Editing a minibinder against a DUF3558 domain-containing protein

The target is a DUF3558 domain-containing protein from Actinophytocola.

Target sequence: MPTDGAPKVNDPLETTKFQENPCLTLTSDQSEGIFGISPSGQGYTDTLGNGCKWKNEESRAQADVVFLDKNPRGLSAEYAVNEDGRWVLFEELTVAGYPAVIRGQVDRRPDGICTVVVGASDELSYEVVVQQSSDRVGTTDPCVVAADVAGETVKTIKAG

Starting binder: MKSVEEKLKEIRNLAKERGLNNKELIEAVLDAVASKKYTEEEIEEAKKQLAILFPDRQVNKIITDGMKNGESKEEVLKKLK

All structures and binding effects here were computed rather than measured, and would need confirming at the bench.

1. Gln58Val with Lys81Arg likely made the binder tighter than the starting design. In binder helix 4, Gln58 had rested against target Val129, while the smaller, nonpolar valine only grazed target Arg108, Ile113 and Val129. At the binder's C-terminus, Lys81 had brushed target Val106 and Asp111, and arginine brushed Arg108 and Asp111. Elsewhere, binder Asn22 lost its hydrogen bonds to target Arg86 but reached Val88, and binder Leu25 settled against Arg86. The backbone of binder Leu53 gained a hydrogen bond to target Gln105, as binder Phe54 eased away from it. Valine may suit its partly hydrophobic surroundings, but neither edit could be credited alone. Both were carried forward.

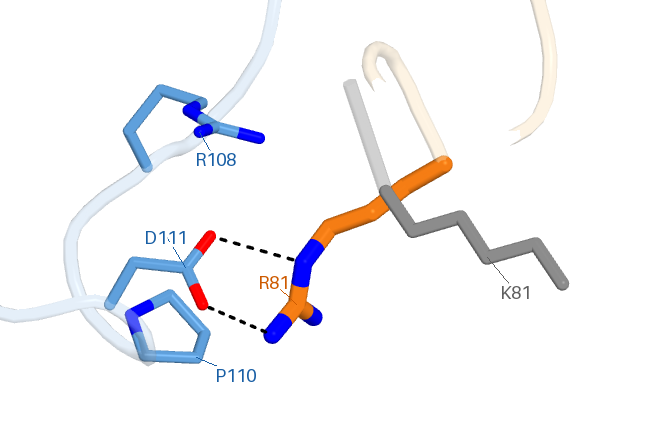
Lys81Arg near target Arg108, Pro110 and Asp111, with the old side chain in gray, the new one in orange and target residues in blue. These views use one predicted model apiece and draw its polar contacts as dashes; only those that persist from model to model count as bonds in the text.

2. Once Phe54Asn and Asp56Leu were made, the predicted interaction was badly undermined compared with the best design so far, and the binder could not be placed reliably. Both sit in the loop between binder helices 3 and 4. Phe54 had only skimmed target Leu48 and Gln105. Asp56 had lain against target Trp87, Gly104 and Gln105, with its side chain hydrogen-bonded to the Gln105 backbone and its own backbone to the Gln105 side chain. Leucine cannot make that side-chain bond, a plausible cause, though losing the aromatic ring at 54 may also have mattered. Neither edit was kept.

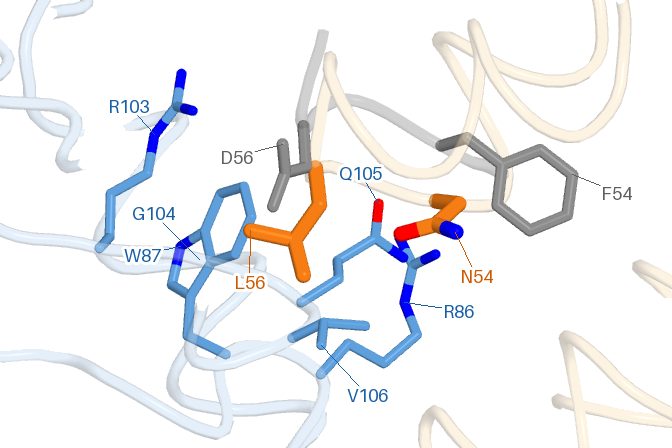
Asp56Leu and Phe54Asn, laid onto the earlier design's pose, near target Arg86, Trp87, Gly104 and Gln105.

3. Making Asp56Tyr sent predicted binding far below the best design so far, with no dependable bound arrangement. As a lone edit, it showed that position 56 was sensitive in its own right. Tyrosine can hydrogen-bond, but its hydroxyl sits at the far end of a large ring, so it probably could not stand in for a short carboxylate beside the target's Gln105 backbone. Asp56 stayed.

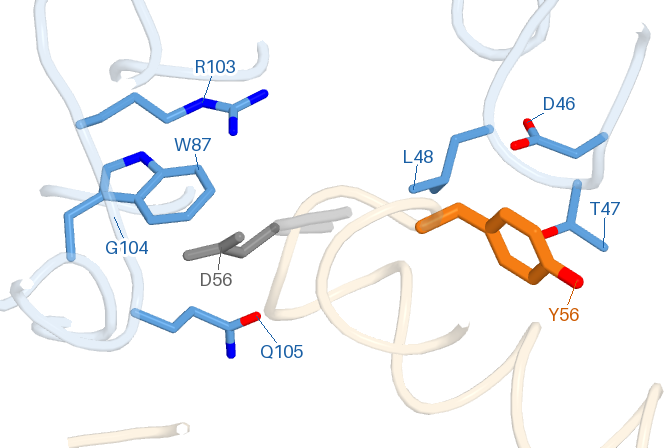
Asp56Tyr, laid onto the earlier design's pose, with target Leu48, Trp87, Gly104 and Gln105.

4. The variant carrying Ala51Leu and Leu80Ile was predicted to bind less tightly than the best design so far. In binder helix 3, Ala51 had sat against target Thr47, whereas leucine met Leu48 instead. In helix 5, isoleucine made fuller contact with target Val106 than Leu80 had. However, binder Asn22 lost touch with target Val88, and binder Leu25 with Arg86. The new hydrophobic contacts may have come at the price of shifting the binder away from those residues. Both edits were dropped.

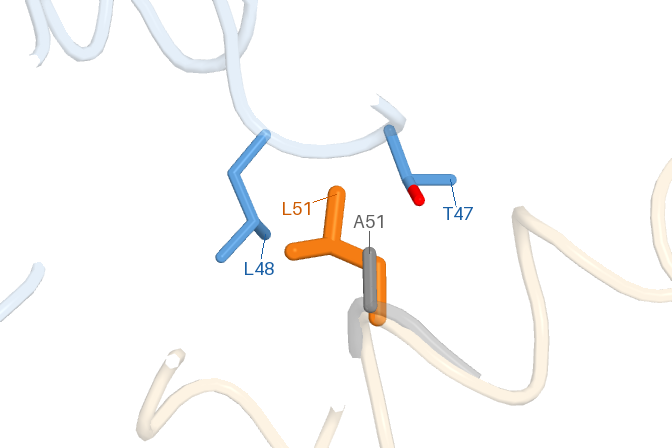
Ala51Leu beside target Thr47 and Leu48.

5. Phe54Asp with Asp56Glu likely made a far looser binder than the best design so far, and its position on the target became uncertain. Glutamate keeps the charge of Asp56 but is one carbon longer, which could spoil the hydrogen bond to the target's Gln105 backbone. Aspartate at 54 also put a charge where a hydrophobic ring had lightly met target Leu48. Either could have been responsible, and neither was kept.

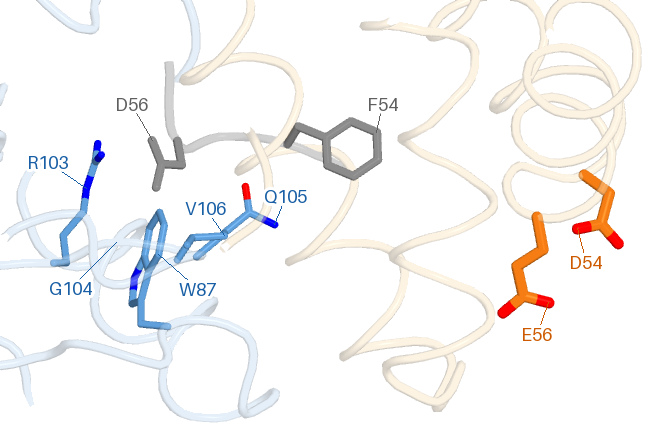
Asp56Glu and Phe54Asp, laid onto the earlier design's pose, near target Trp87, Gly104 and Gln105.

6. With Arg57Tyr in place, the modelled interaction was greatly weakened relative to the best design so far, leaving no trustworthy docking. Arg57, in binder helix 4, had formed salt bridges with target Asp46 and Glu127 while lying against Leu48 and Val66. Arginine suits such a site because its long chain can cross hydrophobic residues and deliver a positive charge to the acids. Tyrosine offers hydrophobic surface but no such charge, which likely explains the loss. Arg57 was retained.

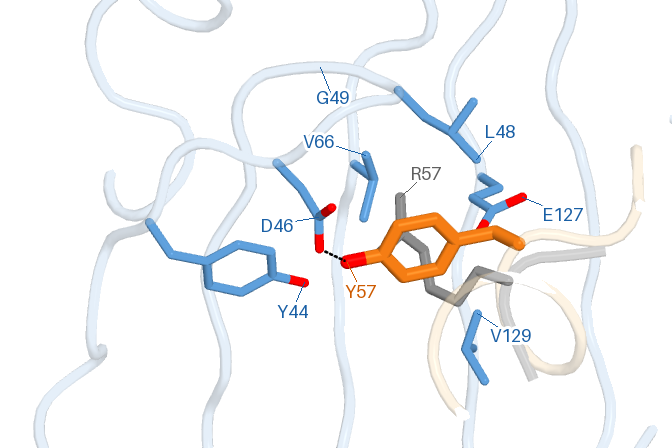
Arg57Tyr among target Asp46, Leu48, Val66, Glu127 and Val129.

7. Making Val59Ile and Leu80Met cut predicted binding steeply against the best design so far, and no convincing complex emerged. Val59 in binder helix 4 had nestled against target Val106, which Leu80 in helix 5 touched only lightly. Both replacements are conservative, and the old contacts do not readily explain so large an effect. The fit around target Val106, or between the binder's helices, may leave little room for a change of shape. The pair was discarded.

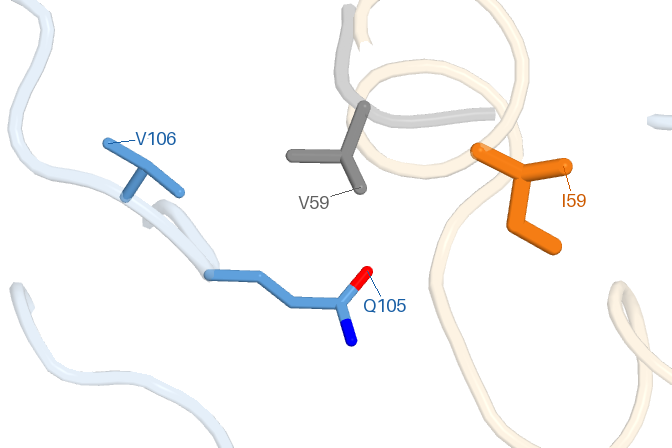
Val59Ile, laid onto the earlier design's pose, beside target Gln105 and Val106.

8. The Lys47Val and Asp56Gln variant was predicted to bind far less tightly than the best design so far, without a reliable placement. Lys47, in binder helix 3, had made only glancing contact with target Thr47, though valine is less favorable in a helix. Glutamine at 56 is polar, but neutral and longer than aspartate. Given round 3, a disturbed bond to target Gln105 was the likelier cause, although the edits were not separated. Neither was carried forward.

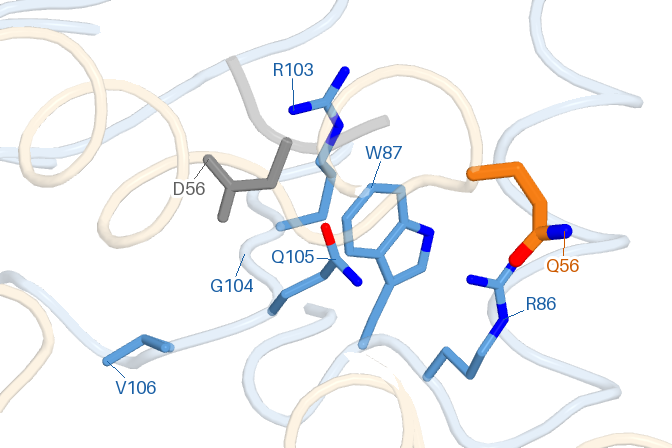
Asp56Gln, laid onto the earlier design's pose, near target Trp87, Gly104, Gln105 and Val106.

9. Ile52Leu with Phe54Trp likely loosened binding greatly compared with the best design so far, and the bound orientation was left unresolved. Ile52, in binder helix 3, had hydrogen-bonded to target Arg86 through its backbone, which leucine could also do in principle. Phe54 had scarcely met the target, so direct contacts explain little here. With small polar residues and now a larger aromatic at 54 all appearing in much weaker variants, phenylalanine may help shape the loop, though it was never changed alone. Both edits were set aside.

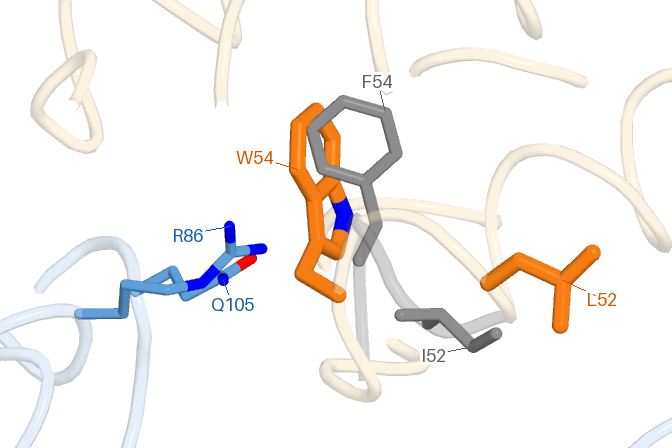
Phe54Trp and Ile52Leu with target Arg86 and Gln105.

10. Once Ala51Pro and Asp56Thr were introduced, the computed interaction fell far short of the best design so far, with no well-defined complex. Proline lacks a backbone NH and could distort binder helix 3, where Ala51 had met target Thr47. Threonine is short and polar, but its branched side chain may not reproduce the bond from Asp56 to the target's Gln105 backbone. Either explanation was plausible, and the edits were not kept.

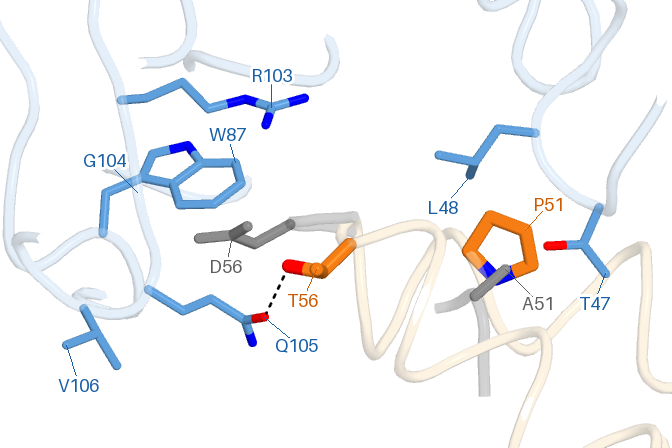
Asp56Thr and Ala51Pro near target Thr47, Leu48, Trp87 and Gln105.

11. Making Pro55Asp and Leu80Ile drove predicted binding far below the best design so far, and the binder could not be positioned with confidence. Pro55, in the binder's loop, had fitted against target Val81, Trp87 and Gln105, while Leu80 had just reached target Val106. Leu80Ile had still allowed a defined complex in round 4, so suspicion fell mainly on Pro55Asp. That edit replaced a rigid, nonpolar ring with a more flexible, charged residue beside a hydrophobic patch. Both were dropped.

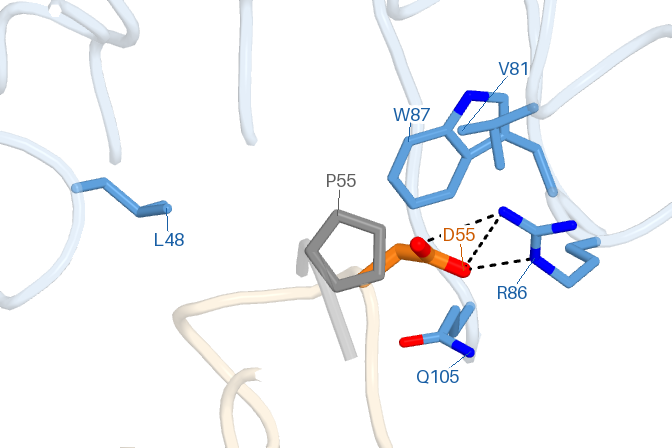
Pro55Asp beside target Val81, Arg86, Trp87 and Gln105.

12. The Asp56Trp variant was predicted to bind much less tightly than the best design so far, again with no settled position on the target. An indole might seem a good partner for target Trp87, but it cannot accept a hydrogen bond as a carboxylate does. Every replacement tried at 56, whether bulky, small, polar or acidic, had appeared in a much weaker variant. That suggested a need for aspartate's particular reach and bonding geometry at target Gln105, and Asp56 remained.

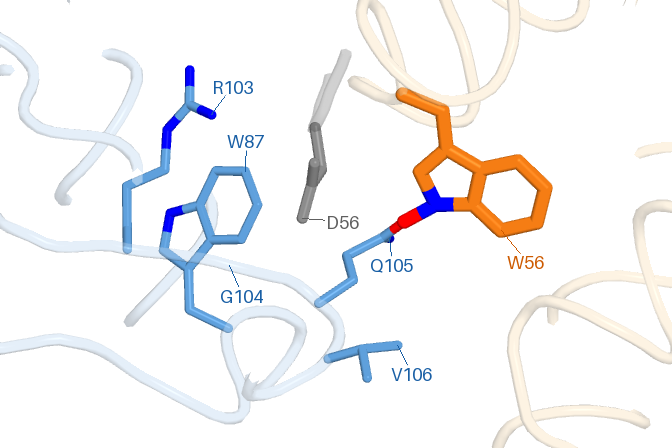
Asp56Trp with target Trp87, Arg103, Gly104, Gln105 and Val106.

13. Ala15Ser likely made the binder tighter than the best design so far. Position 15 lies in binder helix 1, and neither alanine nor serine had any persistent contact with the target. The contacts therefore did not explain the gain, and any effect of the added hydroxyl was presumably indirect. The edit was carried forward.

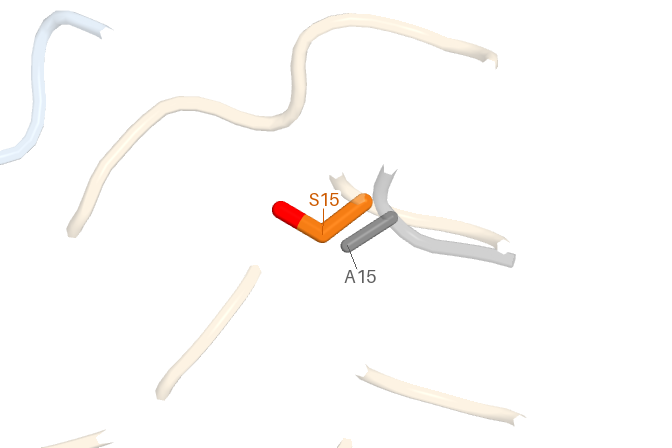
Ala15Ser, with no target residue close enough to be drawn.

14. After Leu53Ile and Val59Gln, the predicted interaction was severely weakened against the best design so far, and no credible docking remained. The backbone of Leu53, at the end of binder helix 3, had hydrogen-bonded to target Arg86 and Gln105, and a beta-branched isoleucine might have shifted it. Glutamine at 59 put a longer, polar side chain against target Val106. As in round 7, something larger than valine there accompanied a large loss, but again with a second edit present. Neither was kept.

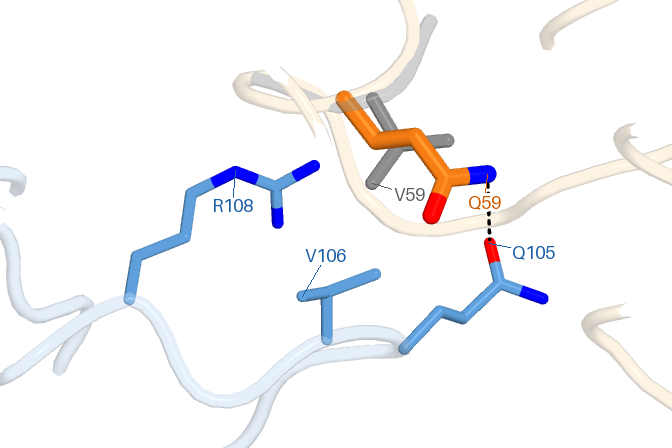
Val59Gln near target Gln105, Val106 and Arg108.

15. Making Asn13Ala and Asn22Ala raised predicted binding above the best design so far. Position 13, in binder helix 1, had no lasting target contact before or after. In helix 2, Asn22 had touched target Arg86, Val88 and Gln105, hydrogen-bonding to both the backbone and side chain of Gln105. Alanine gave up those bonds and the Val88 contact, but stayed against Arg86 and Gln105 and gained a backbone-to-backbone hydrogen bond with target Gly85. The smaller side chain may have let the main chains approach, and alanine also favors helices, so either edit could have contributed. Both were kept.

The best design overall came from round 15 and combined Asn13Ala, Ala15Ser, Asn22Ala, Gln58Val and Lys81Arg. It was predicted to bind far better than the starting design, with a confidently modelled interface.

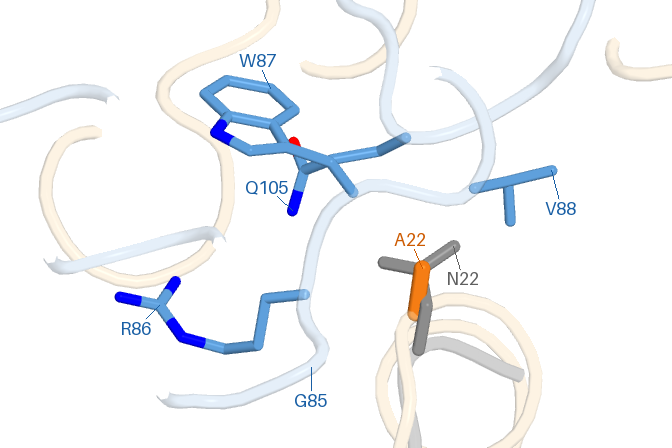
Asn22Ala beside target Gly85, Arg86, Trp87, Val88 and Gln105.

Final binder: MKSVEEKLKEIRALSKERGLNAKELIEAVLDAVASKKYTEEEIEEAKKQLAILFPDRVVNKIITDGMKNGESKEEVLKKLR

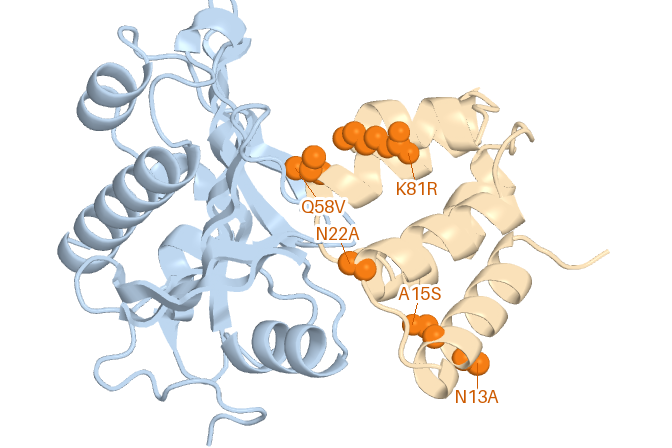
The whole final complex, with the target in pale blue, the binder in pale orange and side chains that differ from the start as orange spheres.

For this target, the predictions favor a binder built around Pro55, Asp56 and Arg57: a rigid nonpolar ring against target Trp87, a short acid bonded to the target's Gln105 backbone, and a long cation that crosses target Leu48 and Val66 to reach Asp46 and Glu127. They also favor compact hydrophobic contact with target Val106 from binder Val59 and Leu80, and possibly a small residue at binder position 22, near target Gly85. Backbone hydrogen bonds complete the modelled interface, from binder Ile52 and Leu53 to target Arg86, from Leu53 to target Gln105, and from binder Lys79 and Arg81 to target Arg108.

The clearest things to avoid, according to the predictions, are aromatics in place of binder Asp56 or Arg57. On evidence from paired edits only, they also disfavor other replacements for Asp56, a charge at 55, larger residues at 51 or 59, and changes to Ile52, Leu53, Phe54 or Leu80.